Study questions: a minibinder against a DUF1844 domain-containing protein

The target is a DUF1844 domain-containing protein from Planctomycetota, and the binder is a 75-residue minibinder.

Target sequence: MPATIQAPLDMVESIAAMRLPPKADGYLQNLMDRNNEGDLTEQEREELEALVEISETIALLRSQALDLLGRRP

Starting binder sequence: EEELKFLLSLLEEAKKRASPRLRKALSELEEDLVKKWEETGSAEEIMKVFKRGLYEYAFKAAGLEVDEEEIEKAQ

Predicted structure:
């Protein structure tokens, strides 16, 4: 048995399909656009930082799942 | 049980580079996964908990109310 994978294929495929929820992604996009114009409040800057982090975390999980499936990220 | 170990390993990897806020949320998600596994022994159920925990964090980070329909569609 390979030492690096012990999960059902269905679970790995499910993680490979994960995306930031559309409403959160839309808000992230709005914050990024407004940040480019210097238009964020302090609270909105904090939201942007947190959203970027969770977006990158989900992307990392997706990339790890794709590697397990033998697909390039 | 192997399904639980897989999910926990993914969360531990994510925690290595996470901010304190996200790391705390990921640790809470790990606890939720263990509880759900103890209740159900079901890979399907713990996968739902795993995805929901990450999606809820995203909504909360956005200052948005959690959208149950989007979460269910993403399951």
């Amino acid at each position: 048995m390979p030492a690096t994978i012990q999960a059902p294929l269905d679970m790995v495929e499910s993680i490979a399909a994960m995306r930031l929820p559309p409403k959160a992604d839309g808000y992230l996009q709005n914050l990024m656009d407004r940040n480019n114009e210097g238009d964020l409040t302090e609270q909105e800057r904090e939201e942007l930082e947190a959203l970027v982090e969770i977006s990158e975390t989900i992307a990392l999980l997706r990339s790890q799942a794709l590697d397990l499936l033998g697909r390039r990220p | 049980e192997e399904e639980l170990k897989f999910l926990l390993s993914l969360l531990e990897e994510a925690k290595k580079r996470a901010s304190p806020r996200l790391r705390k949320a990921l640790s809470e998600l790990e606890e939720d996964l263990v509880k759900k596994w103890e209740e159900t022994g079901s890979a399907e159920e713990i996968m739902k908990v795993f995805k929901r925990g990450l999606y809820e964090y995203a909504f909360k980070a956005a200052g948005l109310e959690v959208d149950e329909e989007e979460i269910e569609k993403a399951q």

Every structure and every binding outcome described here is computed, not measured, so even a plausible effect is only a prediction.

Problem: Suppose Y57T, A58L and A62S were introduced together into the binder, with the starting design as the current lead. What would happen to its binding?

Solution: It would probably weaken, so the starting design remains the current lead. All three positions lie on helix 3. T57 still packs against the target's I54, as Y57 did, and S62 still touches the target's Y27 and L51. L58 even adds L20, A24 and L51 to the P21 and I54 that A58 contacts. The contact changes therefore don't explain the loss. One possibility is that leucine is too bulky for a spot that suits alanine.

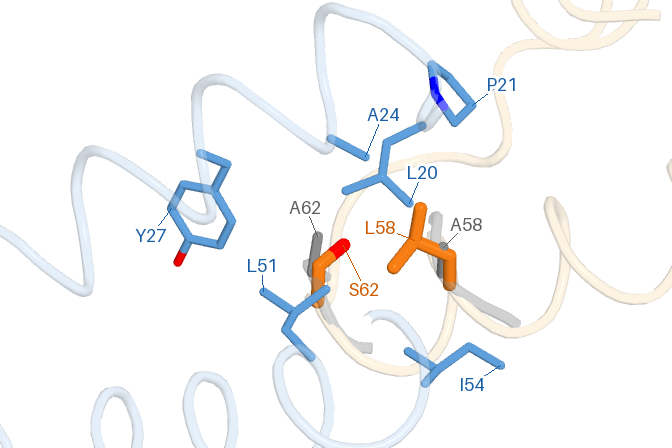
Close-up of A58L and A62S, with the old side chains in gray, the new ones in orange and the target's L20, P21, A24, Y27, L51 and I54 in blue. Here and below, any dashes link polar atoms that lie close in one sampled model; some don't hold up in repeat predictions, and the text doesn't count them.

Problem: Does the pair A62G and A74S make this binder stickier to the target?

Solution: Yes, stickier, by prediction. Both substitutions are carried forward in a new current lead. On helix 3, A62 packs against the target's Y27 and L51, while G62 makes only slight contact with Y27, E47 and L51. On helix 4, residue 74 has no steady target contact before or after. Nearby, the binder's L64 moves off K23 and onto A24 and Y27. Perhaps glycine, with no side chain, relieves crowding here, though the two substitutions are not separated.

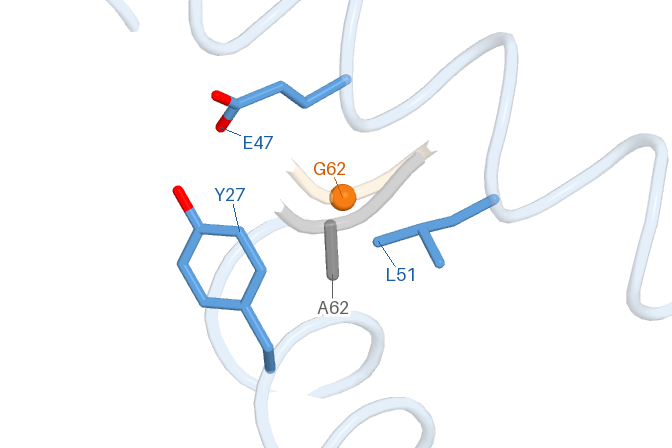
Close-up of A62G with the target's Y27, E47 and L51.

Problem: Real talk, is F6L with L22K bad news for binding?

Solution: Yes, binding is predicted to suffer, and the current lead stays. On helix 1, F6 packs against the target's A7, V12, I15 and L68; L6 makes only faint contact with the last three. On helix 2, K22 keeps L22's packing on E53 and adds a salt bridge to it, plus a hydrogen bond to T57. The binder's F50 also loses I15. Leucine lacks phenylalanine's broad ring, so it may fill this oily patch less well, and the new charge pair doesn't make up the difference.

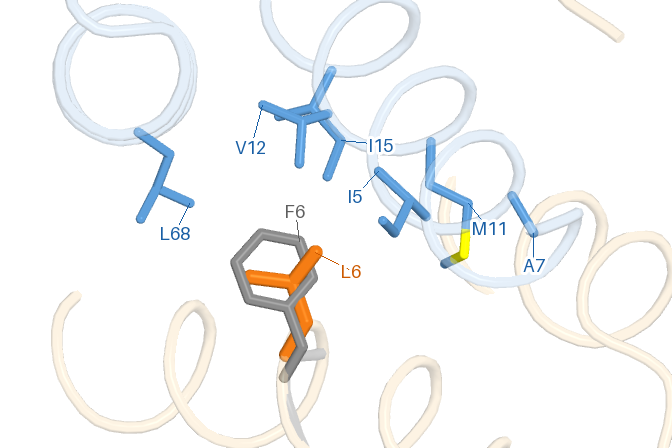
Close-up of F6L with the target's I5, A7, M11, V12, I15 and L68.

Problem: Would R17K plus S19T be considered an affinity-maturing change?

Solution: No, predicted affinity stays about flat, and the current lead is kept. R17, on helix 1, only grazes the target's E53 and L60, and K17 only grazes E53. In the loop that follows, S19 hydrogen-bonds to E53 through both its backbone and its side chain. T19 keeps both bonds and adds some packing on E53. Both swaps are conservative, preserving the positive charge at 17 and the hydroxyl at 19, which may be why so little changes.

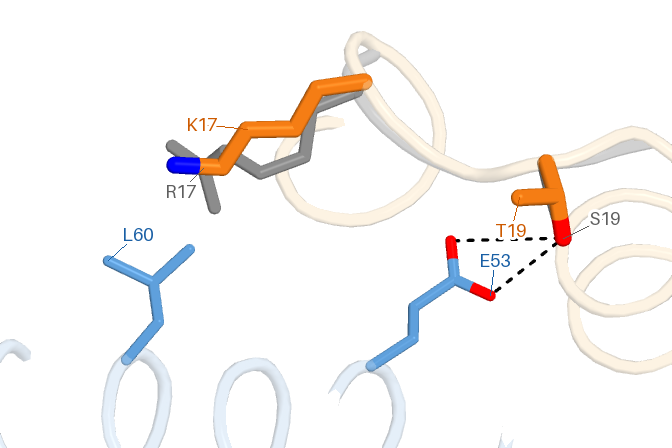
Close-up of S19T and R17K with the target's E53 and L60.

Problem: Suppose E3V, L10I and E70S were introduced into the current lead. What would happen to its binding?

Solution: It would likely weaken a great deal, so none of the three is kept. On helix 1, V3 holds on to the target's M11 but loses P8, while I10 keeps L10's contacts with L61 and Q64. On helix 4, E70 packs on P22 and K23, and its side chain hydrogen-bonds to K23's backbone. S70 keeps that bond but loses the packing. The binder's F6 and L7 also lose V12 and M11, respectively. Serine may simply be too short to cover P22 and K23, but the mutant can't show which substitution costs most.

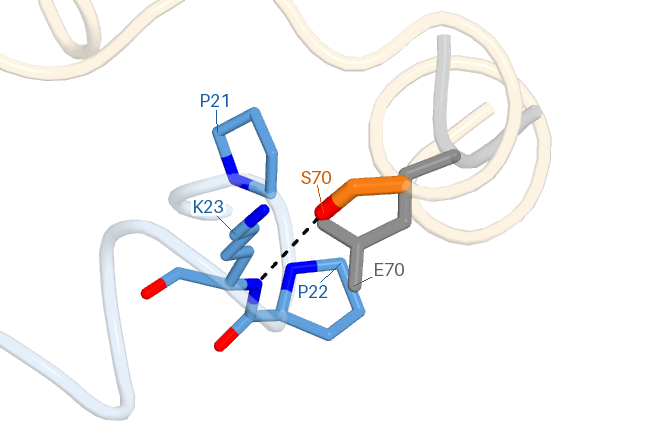
Close-up of E70S with the target's P21, P22 and K23.

Problem: Does L10T together with M47Y make this binder stickier to the target?

Solution: No, it is predicted to be far less sticky, and the current lead stands. L10, on helix 1, packs against the target's L61 and Q64, whereas T10 makes only slight contact with them. On helix 3, Y47 keeps M47's contact with M11, gives up I15, and picks up S14 and M18. The neighboring K51 loses its hydrogen bond to S14. Threonine is smaller and more polar than leucine, which may suit the oily L61 poorly; how much Y47 adds to the loss is unknown.

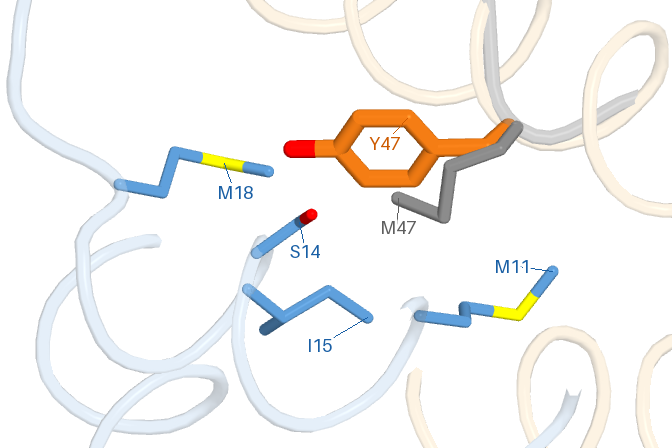
Close-up of M47Y with the target's M11, S14, I15 and M18.

Problem: Real talk, are L10E, F50S and F59W bad news for binding?

Solution: Yes, binding is predicted to suffer badly, and the current lead is unchanged. E10 still packs on the target's L61 but loses Q64. On helix 3, F50 packs against I15, M18 and L61, while S50 has no steady contact at all. W59 keeps F59's hold on P21 and adds K23. Small, polar serine is a poor stand-in for an aromatic ring among oily residues, which may account for part of the drop. The three substitutions came together, so their shares can't be told apart.

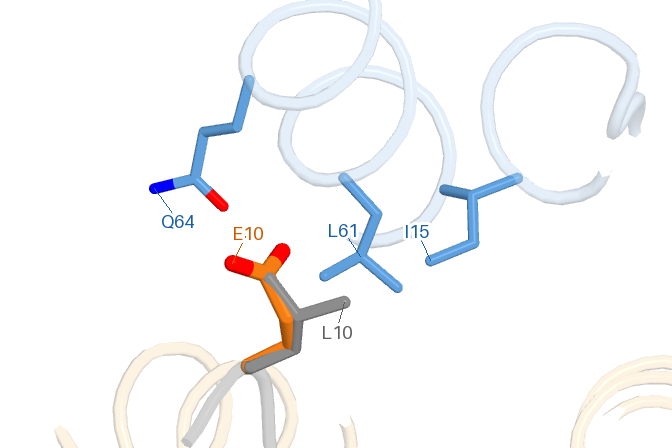
Close-up of L10E with the target's I15, L61 and Q64.

Problem: Would F50L with E70I be considered an affinity-maturing change?

Solution: No, it is predicted to erode affinity strongly, so the current lead remains. L50 loses all of F50's steady contacts with the target's I15, M18 and L61, even though it is still oily. At the other end of the interface, I70 only skims P21 and K23, and the side-chain bond from E70 to K23's backbone is gone. Isoleucine has neither a charge nor a hydrogen-bonding group, so it may be a poor partner for K23. Either substitution could be the costlier one.

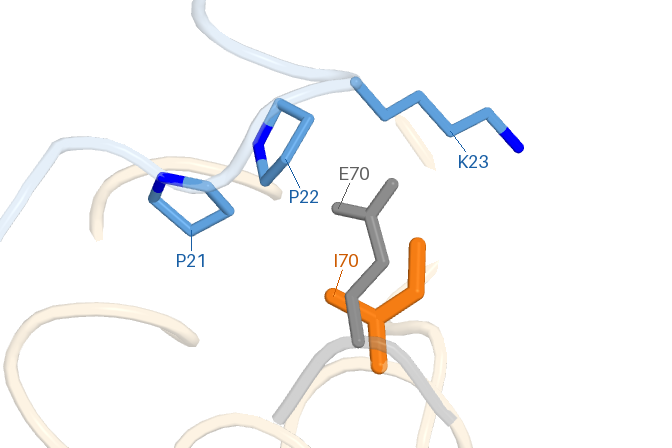
Close-up of E70I with the target's P21, P22 and K23.

Problem: Suppose Y55V, G62K and L64Y were introduced into the current lead. What would happen to its binding?

Solution: It would probably weaken greatly, and the current lead is retained. On helix 3, V55 keeps Y55's packing on the target's P21 but loses M18. K62 gains a hydrogen bond and packing on Y27, where G62 has only slight contacts. In the loop after helix 3, Y64 loses L64's contacts with A24 and Y27. The binder's K51, A58 and D67 lose some packing too. Long lysine may crowd a place where glycine fits, though the other two substitutions could matter as much.

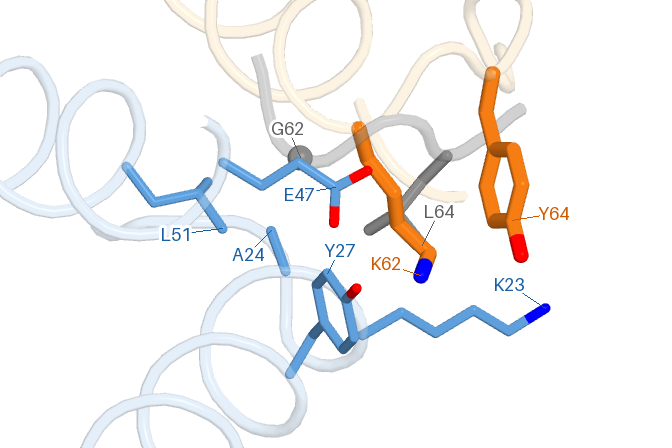
Close-up of G62K and L64Y with the target's K23, A24, Y27, E47 and L51.

Problem: Does the trio E2A, K5N and K51F make this binder stickier to the target?

Solution: Yes, stickier, by prediction. All three join A62G and A74S in the new current lead. On helix 1, A2 grazes the target's Q6 just as E2 did, and N5 gains a faint touch on the target's I5. On helix 3, K51 hydrogen-bonds to S14 and packs on M18; F51 gives up that bond and packs on S14, I15 and M18. Y55 loses M18, but its side chain now hydrogen-bonds to R19's backbone. An oily aromatic ring plausibly suits I15 and M18 better than a charged lysine does, though no mutant tests F51 alone.

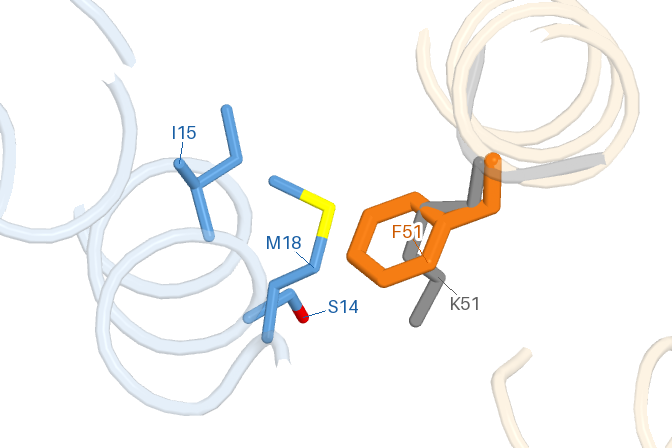
Close-up of K51F with the target's S14, I15 and M18.

Problem: Real talk, is E13T with Y55F bad news for binding?

Solution: No, it's neutral news: predicted binding is about the same, and the current lead is kept. T13, on helix 1, still packs on the target's Q64, as E13 did. F55 can't make Y55's side-chain bond to R19's backbone, but it keeps P21 and adds M18 and I58. The binder's A58 loses P21. The extra oily contact may offset the lost hydrogen bond.

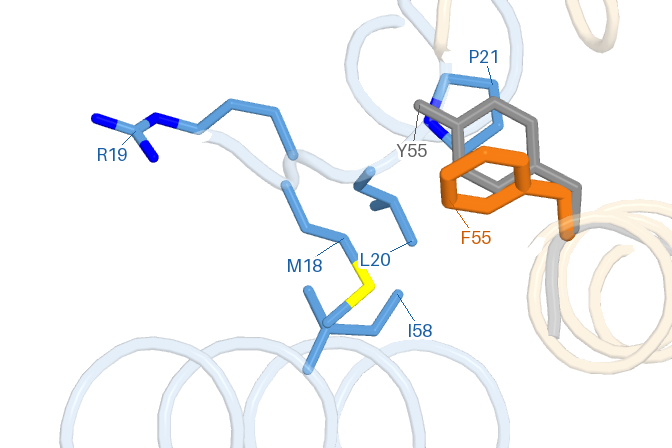
Close-up of Y55F with the target's M18, R19, L20, P21 and I58.

Problem: Would K16A, A43G and Y55F together be considered an affinity-maturing change?

Solution: No, predicted affinity stays about flat, so the current lead doesn't change. Residue 16, on helix 1, has no steady target contact either way, and residue 43, on helix 3, only grazes the target's M11 before and after. F55 again trades the bond to R19's backbone for packing on M18 while holding P21. With so little contact at 16 and 43, a small effect there is unsurprising.

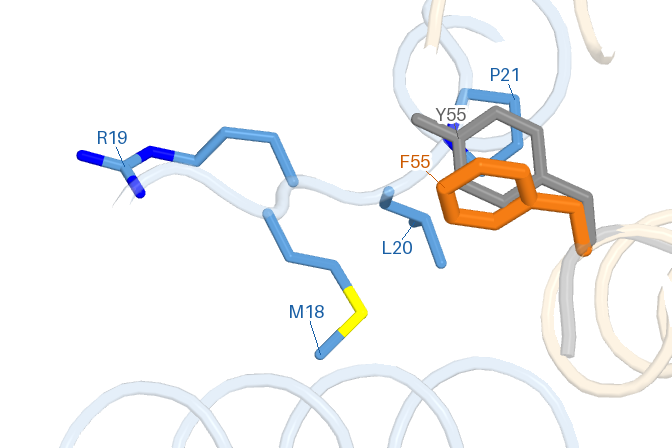
Close-up of Y55F, made alongside K16A and A43G, with the target's M18, R19, L20 and P21.

Problem: Suppose R23F and Y55F were introduced into the current lead. What would happen to its binding?

Solution: Probably little change at all, and the current lead stays in place. Residue 23, on helix 2, has no steady target contact as arginine or as phenylalanine. F55 makes the same exchange as before, losing the bond to R19's backbone and gaining M18. Phenylalanine keeps tyrosine's ring and lacks only the hydroxyl, so the ring may be what matters most at 55. That substitution is never tried alone, however.

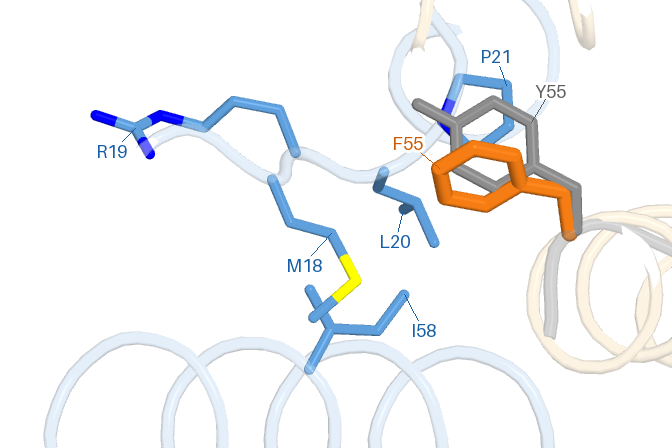
Close-up of Y55F, made alongside R23F, with the target's M18, R19, L20, P21 and I58.

Problem: Does A14F combined with D67Q make this binder stickier to the target?

Solution: No, less sticky, by prediction, and the current lead holds. On helix 1, A14 lightly touches the target's T57, L60 and L61, while F14 packs firmly on all three. Yet the nearby L10 loses I15 and Q64, keeping company with L61 instead. In the loop before helix 4, D67 has a salt bridge with K23, which Q67 replaces with a hydrogen bond. The large ring at 14 may gain its contacts at L10's expense, but the lost charge pair could also contribute.

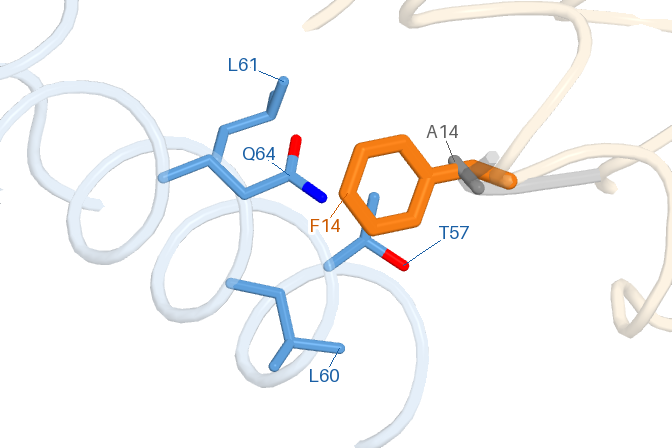
Close-up of A14F with the target's T57, L60, L61 and Q64.

Problem: Real talk, are N5G, Y55V and A58L bad news for binding?

Solution: Yes, binding is predicted to suffer, and the current lead is kept. G5 drops N5's faint touch on the target's I5. V55 still packs on P21 but has no bond to R19's backbone. L58 keeps I54 and swaps P21 for T57. Elsewhere, the binder's F6 loses I5 and L22 loses T57. Valine has neither the ring nor the hydroxyl of tyrosine, which may hurt at 55, but A58L is also present and the blame can't be divided.

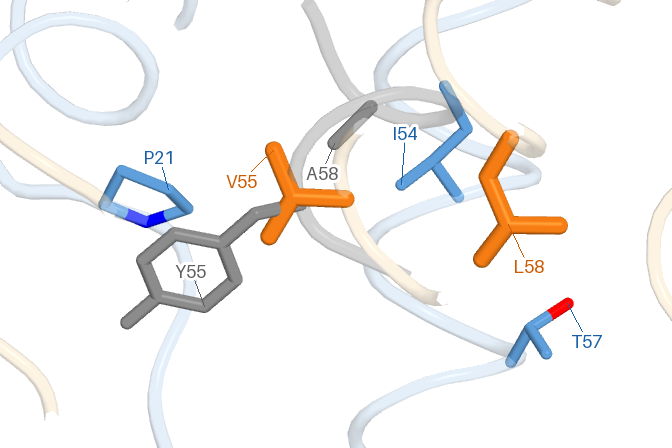
Close-up of A58L and Y55V, the old binder laid onto the new pose, with the target's P21, I54 and T57.

Problem: Would A14Y with Y55K be considered an affinity-maturing change?

Solution: No, it is predicted to erode affinity strongly, and the current lead survives. Y14 looks rich in contacts: it packs on the target's T57, L60 and L61, and its side chain hydrogen-bonds to Q64 and to L61's backbone. K55 packs on M18 and P21 but loses the bond to R19's backbone. Meanwhile L10 loses I15 and Q64, and F6 loses I5. As with F14, bulk at 14 may disturb its neighbors, though K55 may share the cost.

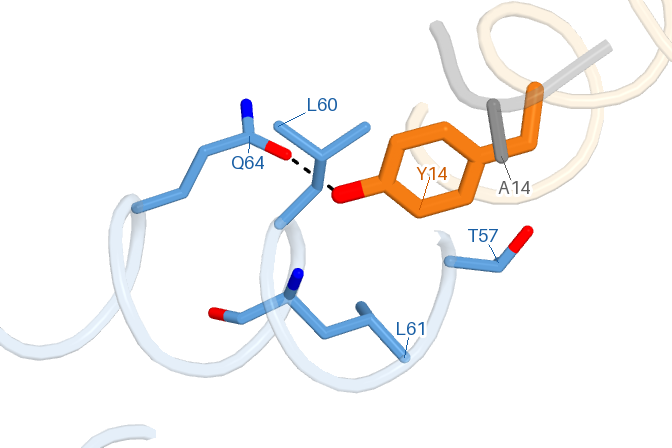
Close-up of A14Y with the target's T57, L60, L61 and Q64.

Problem: Suppose Y57N and A61G were introduced into the current lead. What would happen to its binding?

Solution: It would likely weaken, so the current lead is unchanged. Both residues are on helix 3. N57 still packs on the target's I54, as Y57 did, while G61 reduces A61's packing on A50 to a slight touch. Asparagine is smaller and more polar than tyrosine, so its contact with oily I54 may be worth less. The loss at 61 may count as well.

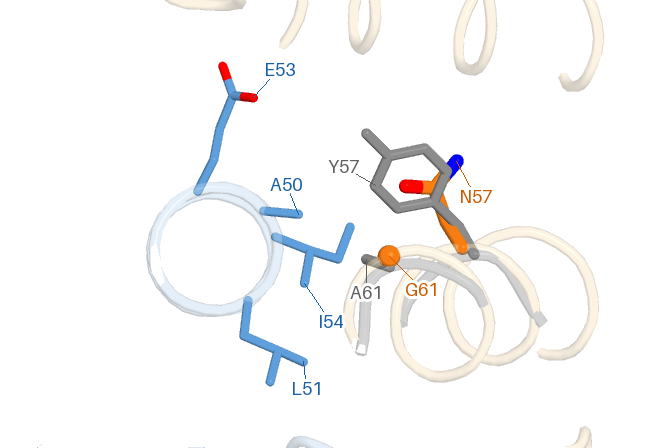
Close-up of A61G and Y57N with the target's A50, L51, E53 and I54.

Problem: Does A58K plus L64M make this binder stickier to the target?

Solution: No, it is predicted to be far less sticky, and neither substitution is kept. K58 keeps A58's contact with the target's I54, loses P21, and gains L20, A24 and L51, a salt bridge with D25 and a hydrogen bond to S55. M64 keeps A24 but exchanges Y27 for K23. Farther off, F6, L10 and L54 each lose a contact. A long, charged side chain may not fit where small alanine does, despite its new partners.

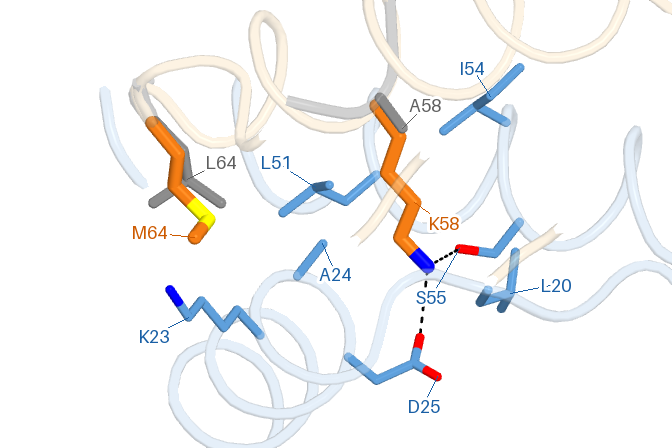
Close-up of A58K and L64M with the target's L20, K23, A24, D25, L51, I54 and S55.

The last current lead is the best design overall. It carries E2A, K5N, K51F, A62G and A74S, and it is predicted to bind far better than the starting design.

Final binder sequence: EAELNFLLSLLEEAKKRASPRLRKALSELEEDLVKKWEETGSAEEIMKVFFRGLYEYAFKAGGLEVDEEEIEKSQ

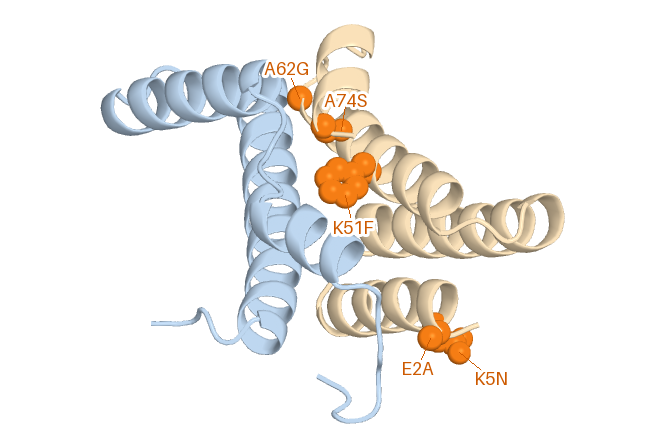
The whole final complex, with the target in pale blue, the binder in pale orange and the side chains that differ from the start as orange spheres.

What does this target want from a binder? The predictions favor oily side chains, several of them aromatic, against the target's M11, I15 and M18: F6 on helix 1, and M47, F50 and F51 on helix 3. Replacing F6 or F50 goes with a loss each time, even when leucine is the replacement. L10 belongs to the same surface, and every mutant that changes it does much worse, though always with other substitutions present.

Farther along helix 3, the predictions favor an aromatic ring at 55, where phenylalanine seems tolerated but valine and lysine appear only in losing mutants. Tyrosine looks preferable to threonine or asparagine at 57. Small residues seem best at 14, 58 and 62: the larger ones tried there often gain contacts, yet all sit in mutants that lose. A longer contact list is no guarantee of better predicted binding.

Polar groups appear useful at the edges. A hydroxyl at 19 meets the target's E53, and acidic residues at 67 and 70 meet K23. Serine and isoleucine at 70 both accompany large losses. Positions 16 and 23, which lack steady contact, seem free to vary. Since every mutant combines substitutions, these are leanings, not proofs, and testing single changes would be the natural next step.